# Side-chain preferences of an antibody Fv against a ribbon-helix-helix protein

The antibody covered a mostly helical surface of its target, a ribbon-helix-helix domain-containing protein from Alphaproteobacteria. On this surface, nonpolar side chains lay among acidic residues and arginines. All structures and binding outcomes described here were computed, and none was measured in an assay.

Target sequence: MNARPRKRSLTLKGHRTSVSLEDAFWTEFQRIAAARGSSVNDLAAEVDAARGLSSGLASAIRVFVLDEVKAGR

Starting Fv: VH: QVQLVESGPEMRKPGESLKISCKTSGYTSTYQRIAWVRQLPGKGLQWMGIIPLLINKARYHPSVQGHVTMSTDSSLTTAYLQWSSLKASDTGIYYCARIKVPGGYGIVLDSWGQGTLVTVSS VL: DIQLTQSPDSLAVSLGERATINCKSSQSFDPEKYFLSVRAWYQHKSGQPPKLLFFWFPGWVSGVSDRFSGSGSGTDFTLTIDNLQAEDVALYYCQHQFEGKFNFGQGTKLEIK

A model of the two together, with the target as the first chain:
Amino acid sequence: MNARPRKRSLTLKGHRTSVSLEDAFWTEFQRIAAARGSSVNDLAAEVDAARGLSSGLASAIRVFVLDEVKAGR
Amino acid sequence: QVQLVESGPEMRKPGESLKISCKTSGYTSTYQRIAWVRQLPGKGLQWMGIIPLLINKARYHPSVQGHVTMSTDSSLTTAYLQWSSLKASDTGIYYCARIKVPGGYGIVLDSWGQGTLVTVSS
Amino acid sequence: DIQLTQSPDSLAVSLGERATINCKSSQSFDPEKYFLSVRAWYQHKSGQPPKLLFFWFPGWVSGVSDRFSGSGSGTDFTLTIDNLQAEDVALYYCQHQFEGKFNFGQGTKLEIK
Repeated sequence: MNARPRKRSLTLKGHRTSVSLEDAFWTEFQRIAAARGSSVNDLAAEVDAARGLSSGLASAIRVFVLDEVKAGR
Repeated sequence: QVQLVESGPEMRKPGESLKISCKTSGYTSTYQRIAWVRQLPGKGLQWMGIIPLLINKARYHPSVQGHVTMSTDSSLTTAYLQWSSLKASDTGIYYCARIKVPGGYGIVLDSWGQGTLVTVSS
Repeated sequence: DIQLTQSPDSLAVSLGERATINCKSSQSFDPEKYFLSVRAWYQHKSGQPPKLLFFWFPGWVSGVSDRFSGSGSGTDFTLTIDNLQAEDVALYYCQHQFEGKFNFGQGTKLEIK
């Protein structure tokens, strides 16, 4: 699996944006969304809302994925 | 302990509006989600929709899409279910429930409110 | 949309005996996509909200009580209640969530014979 971050398109609250994420994080984020019946955009919107102003969205998504995987989710 | 407390019983006529509430309390995670489930007379449990409290954007079961609206308050502790125009067929008990993600394999409803009886009749 | 059919629609079982309720899902477990699926049983007593009894994935079970157990594979799964007690009189609902689809069975009424 390529370790380089790759640009991923998202739509958050009607606005286009992008994040740079490595395939490993992006694939796992998609798995988590699918398992929960959420779209990737909606899960990203939740992470965005939870992070507030403390970190960038890509970093927040990586931490979210890490936390969920560590909890066995 | 997580508790979900729903608003009290409601009586309405067809065509009237209604908004019922589900207040959460106790320990909650950042990614709290609430499901609405109804039981119509003589029927079993029917899933209506799911709303994440953080983003105030619900996903609806097709049978209720366009008929009800789910929302949250600014404090992110209360979920709402509302009708702009009730029908007699909306008579039933409406439950809210907390969504739990059991080890990454989807969702279950691990805590339930006491239910709100909604009666719609002429 | 996932369809769930419970059998029987109702049953009466003597105190202290075993009750078994079956659920058949239109959606099977996909062994390559097991992470998209969870099965659960709910108890709904008159005058009370529904209660989650337990849930499981292939190979994992949580929320198990002493007298309540589940089993199953493919499209079929069961709830077993051992040593039936008067407090177990209720409606029982199965649930199968798969790929964001989320439905309940029609319910099974359990009574004391």

Binder residues carry the prefix H: for the heavy chain or L: for the light chain, and target residues have no prefix. Numbering is sequential along each chain and follows no antibody scheme. Each variant was built on the running best, initially the starting Fv.

## CDR-H1, CDR-H3 and the neighbouring light-chain loops

Once H:T30S/H:Y31N/H:R33L/H:G104Q was in the sequence, predicted affinity was far lower. In the starting Fv, H:Y31 lay against E46, V47, A50 and F64, while H:R33 formed a salt bridge with E46 and rested on R36 despite their like charges. H:G104 made a backbone hydrogen bond to R31, and H:T30 grazed A50. The variant could not be placed reliably on the target. Losing the aromatic ring and the salt bridge was a plausible cause, although the four swaps were not separated.

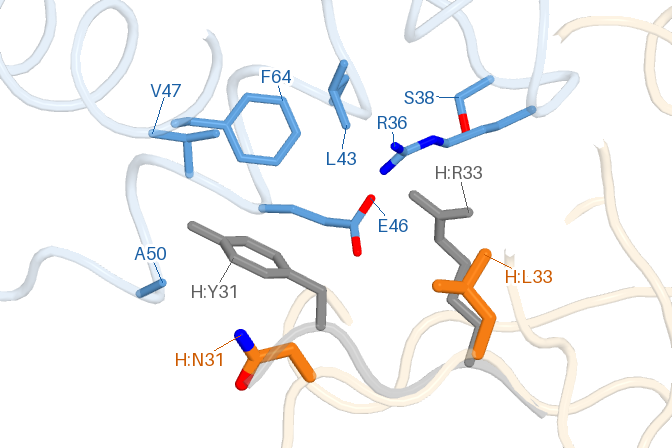
H:Y31N and H:R33L are overlaid on the earlier pose near R36, E46 and F64, with old side chains in gray, new ones in orange and target residues in blue. Throughout, dashed lines are the polar contacts of just the one model drawn; the text follows the consensus of the predictions, so the two can differ.

Relative to the running best, H:R33Y/H:Y105T/H:I107V/L:G100F made the modelled interaction much weaker. Three of the original residues had made only marginal contact: H:Y105 with A35, H:I107 with A35 and R36, and L:G100 with G37. Tyrosine could not replace the charge that H:R33 offered E46, which made that swap a likely contributor. With no dependable pose for the variant, harm from the others remained possible.

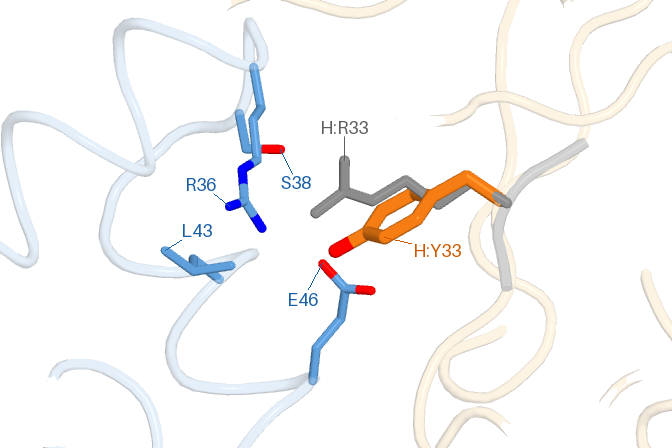
H:R33Y is overlaid on the earlier pose beside R36, S38, L43 and E46.

Between the running best and the H:Y105W variant, neither was clearly the better predicted binder. Tyrosine had brushed A35, and the larger tryptophan only brushed R31 and A35. The added ring area apparently found little to lie against, and the swap was not kept.

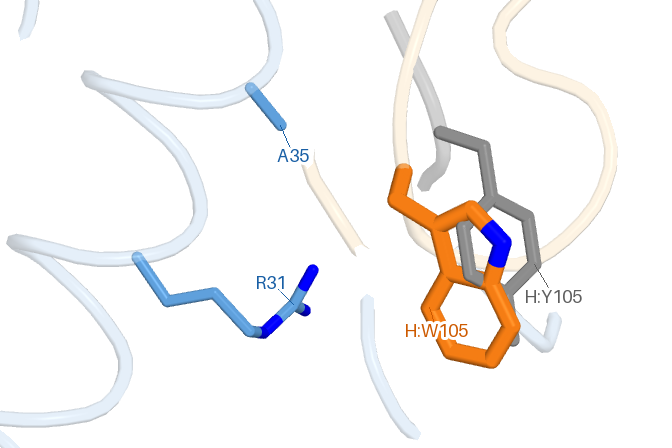
H:Y105W is shown with R31 and A35.

Carrying H:Y31W, the binder was expected to attach far less firmly. The tyrosine had fitted against E46, V47, A50 and F64, whereas tryptophan left the binding geometry unresolved. Because this swap was made alone, it identified a sensitive position. The fused rings were probably too large or the wrong shape for this patch.

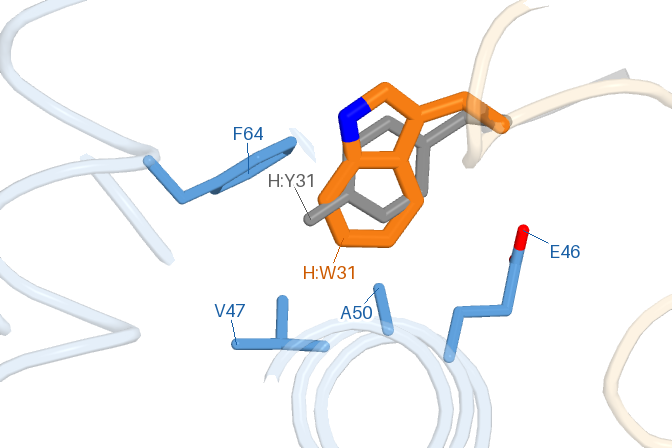
H:Y31W is shown with E46, V47, A50 and F64.

The next variant was H:Y31F/H:I107T/L:W60F/L:Q97E, which severely hurt predicted binding. No trustworthy complex emerged. At H:31, phenylalanine removed only a hydroxyl from the ring facing V47 and F64. The other swaps put a polar threonine near A35 and R36, a negative charge near A35, and a smaller ring at L:60, which had no consistent target contact. These contacts did not reveal which swap was responsible.

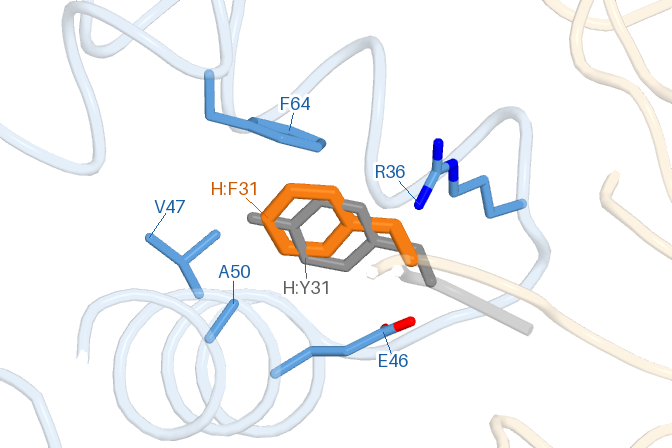
H:Y31F is shown with R36, E46, V47, A50 and F64.

## CDR-L1 and CDR-H2 beside A34 and E46

The L:L36M variant was about equal to the running best in computed binding. Leucine had sat against A34, and the more flexible methionine only skimmed it. Loosening this small nonpolar contact seemed to cost little, and leucine was retained.

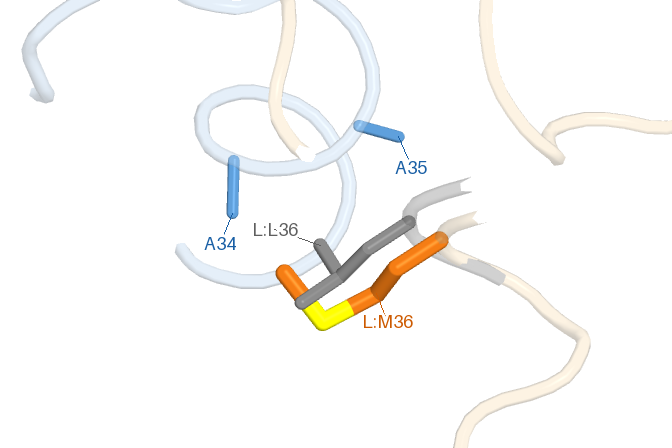
L:L36M is shown with A34 and A35.

With H:P52K/L:L36Y in the sequence, expected affinity fell sharply. H:P52 had rested against E46 and L:L36 against A34, but the replacements could not be located with confidence. Lysine near a glutamate might appear attractive, yet a salt bridge requires suitable geometry as well as opposite charges. The lysine may have fitted poorly, or the tyrosine may have crowded A34. The starting Fv remained the running best.

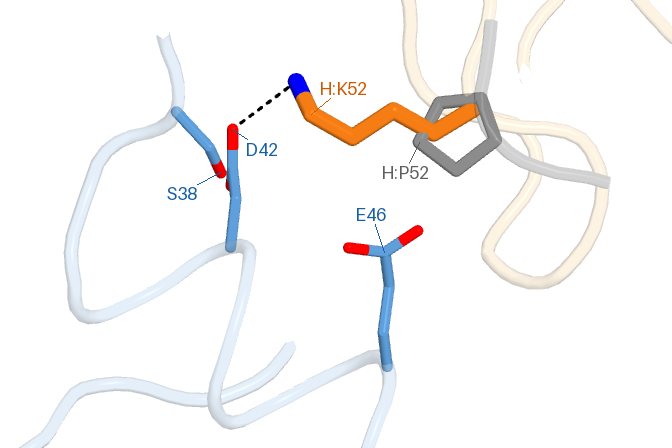
H:P52K is shown with S38, D42 and E46.

## The loops facing R36, E46 and the target's C-terminus

Compared with the running best, H:Y31F/H:V101I/H:G103S/H:I107L made the predicted interaction stronger, and all four swaps were carried forward. H:F31 kept the contacts with E46, V47, A50 and F64, and H:I101 kept those with R36 and R73. H:S103 lightly touched A71 as well as G72. H:L107 settled against R36, which isoleucine had only grazed, while the H:G104 hydrogen bond to R31 was lost.

Better nonpolar packing along R36 may have contributed, although no swap was isolated. The result also showed that phenylalanine could be accommodated at H:31, suggesting that its earlier poor showing depended on the accompanying swaps.

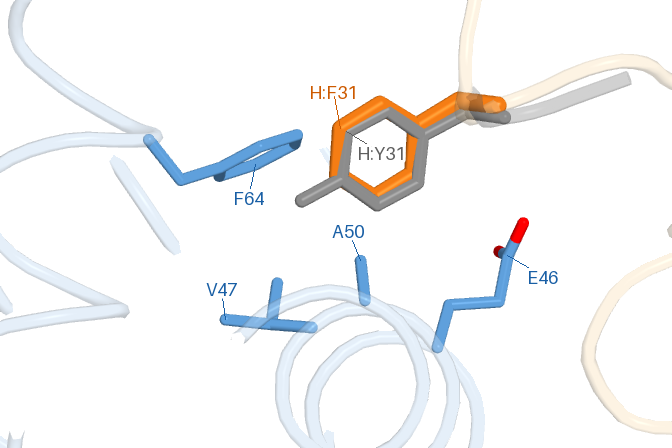
H:Y31F is shown with E46, V47, A50 and F64.

Of the running best and the H:Y105F/L:F35M variant, the predictions favored neither. In the updated complex, H:Y105 lay against R31 and R73, but phenylalanine there made no persistent contact. L:M35 met R73 where L:F35 had met R31, and L:L36 gained contact with A35. The losses and gains may have balanced, or these contacts may have mattered little. Neither swap was kept.

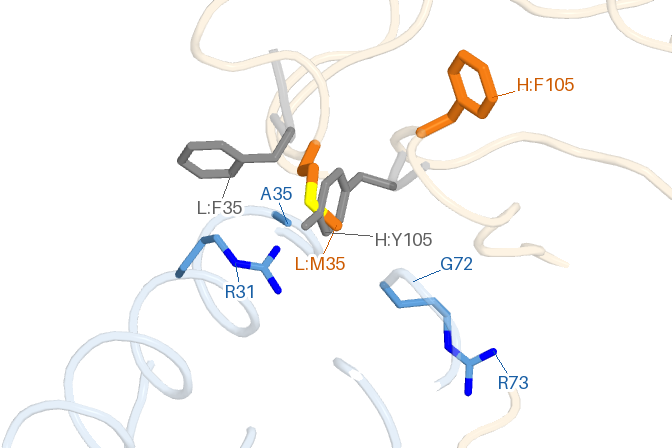
L:F35M and H:Y105F are shown with R31, A35, G72 and R73.

With H:P52I/H:Y105G, the binder was predicted to attach more firmly, and this variant became the running best. Isoleucine preserved the contact that proline had made with E46. Glycine gave up the tyrosine's packing against R31 and R73 and only brushed G72. Isoleucine may have filled its space better, or glycine may have let CDR-H3 relax toward the target's C-terminus. The contacts alone did not explain the gain.

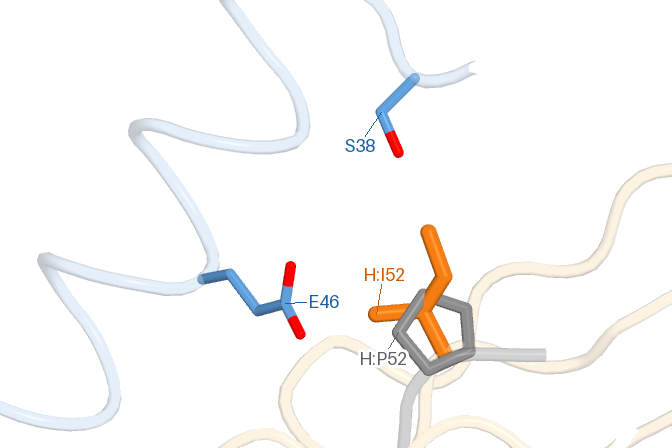
H:P52I is shown with S38 and E46.

The next swap, H:S29Y, helped modelled binding and was carried forward. Serine had made no lasting contact with the target. Tyrosine formed hydrogen bonds to R36, E68 and R73 and lay against the latter two. The gain belonged to this single swap, and it probably arose because the ring spanned a gap and delivered a hydroxyl, able to donate and accept hydrogen bonds, to a cluster of mixed charge.

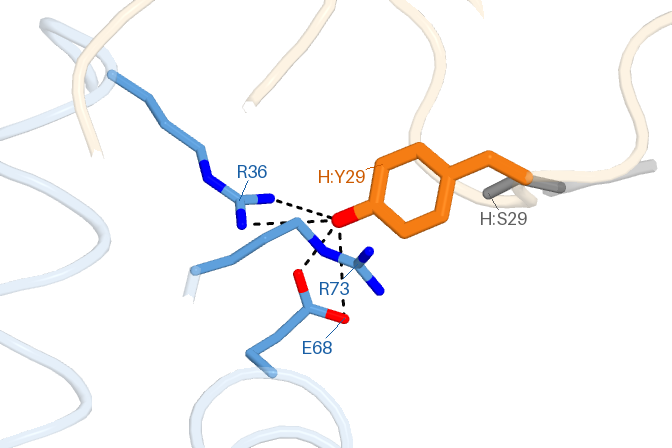
H:S29Y is shown with R36, E68 and R73.

## The heavy-chain contact surface and the CDR-L1 edge

The H:F31W/H:L54D/H:L107Y/L:L36V variant was a far weaker predicted binder than the running best. Each swap altered a packing contact: H:F31 with the patch around V47 and F64, H:L54 with E46 and A49, H:L107 with R36, and L:L36 with A34. The new arrangement was too uncertain to interpret. Tryptophan at H:31 had already been damaging alone, and aspartate at H:54 may have added repulsion from E46.

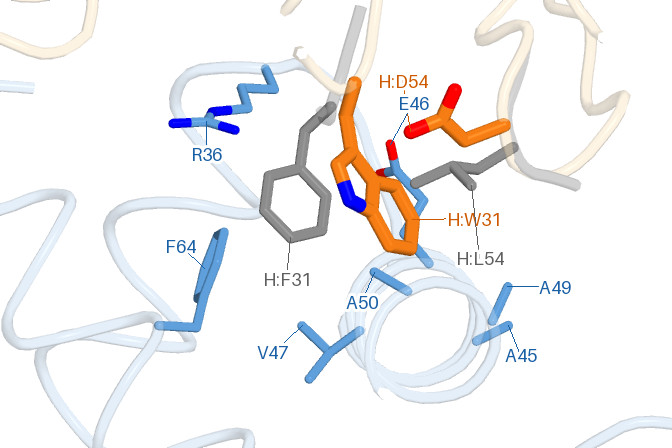
H:F31W and H:L54D are overlaid on the earlier pose near E46, V47, A49, A50 and F64.

Once H:Y29R/H:R33S/H:I101Q/L:F35E was introduced, computed affinity was much lower, and no reliable pose was found. In the running best, H:R33 paired with E46, lay along R36, and formed hydrogen bonds to S38 and the R36 backbone. Serine lacked both the charge and the reach for that role. Arginine at H:29 replaced the hydrogen-bonding tyrosine with a positive charge near R36 and R73. The remaining swaps put polar groups where H:I101 had met those arginines and L:F35 had met R31. Any of these changes could have contributed.

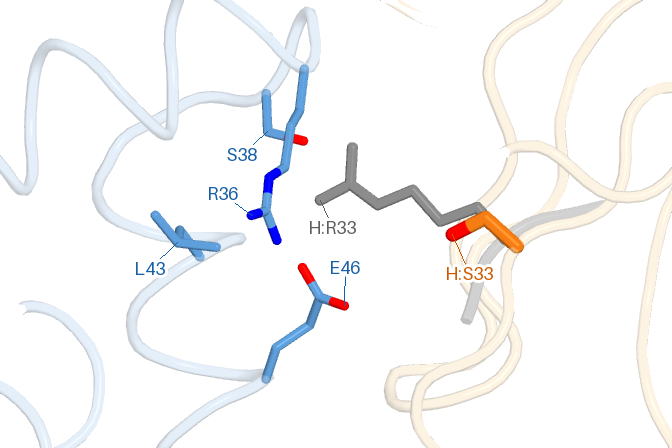
H:R33S is overlaid on the earlier pose beside R36, S38, L43 and E46.

Relative to the running best, L:F35T left the predicted interaction essentially unchanged. Phenylalanine had rested on R31, whereas threonine only skimmed R31 and A35, and L:L36 again picked up contact with A35. Together with the earlier methionine variant, this suggested that L:35 did not need an aromatic ring. The swap was not adopted.

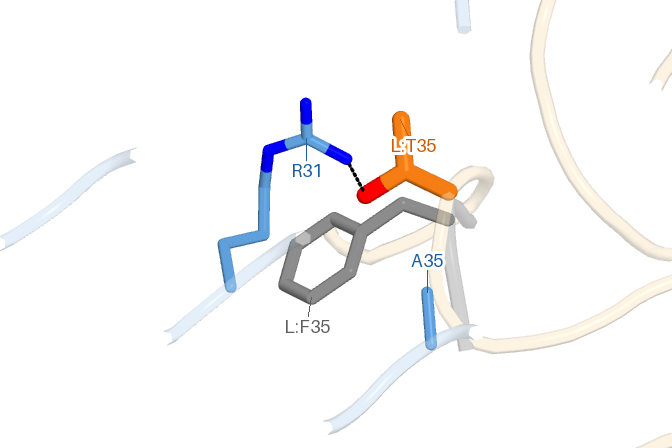
L:F35T is shown with R31 and A35.

Of the running best and the H:F31L variant, the better predicted binder was the running best, by a wide margin. Leucine kept contact with E46 and F64 but lost V47 and A50, and the positive charges of H:R33 and R36 came close together. Hydrophobicity alone therefore seemed insufficient. A flat six-membered ring apparently covered this patch in a way that neither leucine nor tryptophan could match.

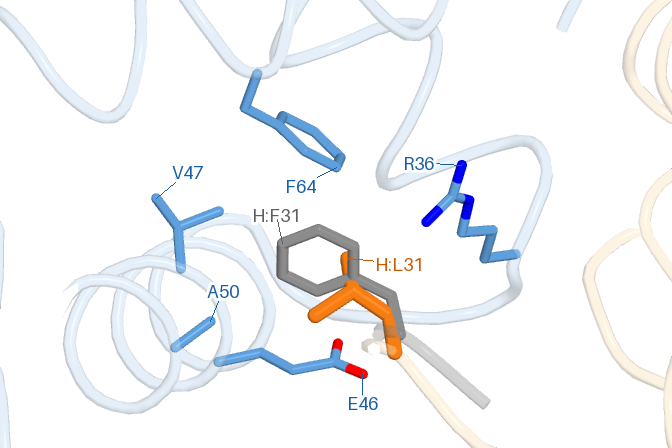
H:F31L is shown with R36, E46, V47, A50 and F64.

Carrying H:Y29D/H:P102A, the binder was expected to hold the target less firmly. Aspartate made no stable contact, so the tyrosine's interactions with R36, E68 and R73 disappeared. At H:102, a glancing contact merely moved from G72 to R73. The loss most likely came from H:29, where a short acidic side chain did not engage the arginines despite its complementary charge.

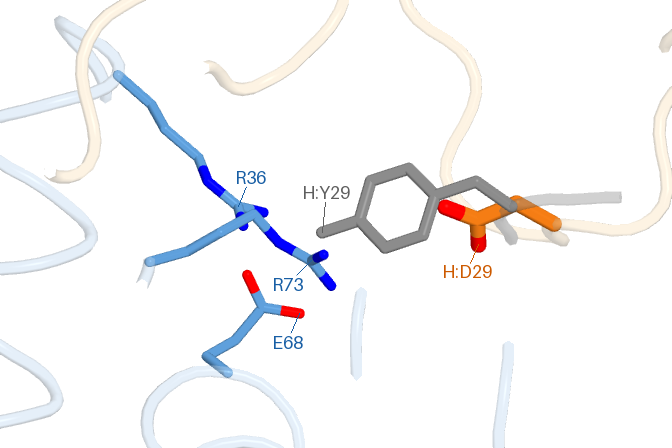
H:Y29D is shown with R36, E68 and R73.

The H:S103A swap made no appreciable difference to predicted binding and was not kept. Serine and alanine both lightly touched A71 and G72, which suggested that the hydroxyl contributed little.

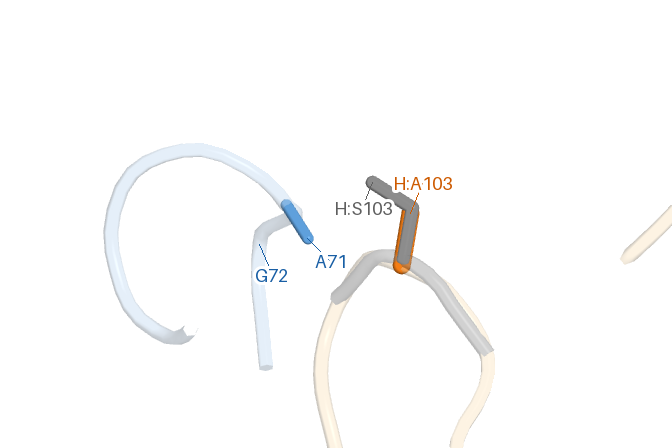
H:S103A is shown with A71 and G72.

## The assembled interface

The best design overall was the one produced by H:S29Y. It differed from the starting Fv by H:S29Y/H:Y31F/H:P52I/H:V101I/H:G103S/H:Y105G/H:I107L, with the light chain unchanged. It was predicted to bind far better than the start, and its interface was modelled with confidence.

Final Fv: VH: QVQLVESGPEMRKPGESLKISCKTSGYTYTFQRIAWVRQLPGKGLQWMGIIILLINKARYHPSVQGHVTMSTDSSLTTAYLQWSSLKASDTGIYYCARIKIPSGGGLVLDSWGQGTLVTVSS VL: DIQLTQSPDSLAVSLGERATINCKSSQSFDPEKYFLSVRAWYQHKSGQPPKLLFFWFPGWVSGVSDRFSGSGSGTDFTLTIDNLQAEDVALYYCQHQFEGKFNFGQGTKLEIK

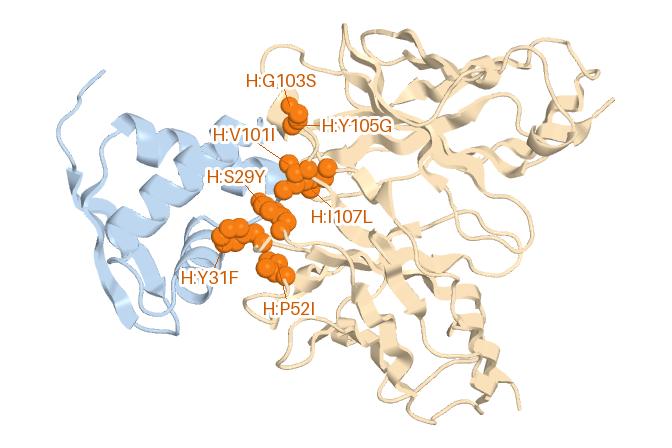
The whole final complex is shown with the target in pale blue, the binder in pale orange and the side chains that differ from the start as orange spheres.

The predictions favored an interface built around CDR-H1. They favored tyrosine at H:29 to reach R36, E68 and R73, and a single aromatic ring at H:31, phenylalanine in the best design, to cover E46, V47, A50 and F64. They also favored keeping arginine at H:33 opposite E46, although that residue was only ever replaced alongside others.

Around this core, the favored design placed aliphatic side chains at H:52, H:54 and H:55 along the helix from D42 to A49, and at H:101 and H:107 against R36. H:K57 formed a salt bridge with D42 and H:R59 a hydrogen bond to the G37 backbone, though neither was varied. H:G104 and H:G105 met G72 through backbone hydrogen bonds, so no large side chain appeared necessary there. H:103, L:35 and L:36 tolerated some swaps without a predicted gain.

The predictions argued most directly against tryptophan or leucine at H:31. Less certainly, because the swaps came in groups, they argued against charged residues at H:29, removal of H:R33, and lysine at H:52 or aspartate at H:54. Although this surface carried many charges, the predictions favored keeping the existing salt bridges and surrounding them with well-fitted uncharged side chains.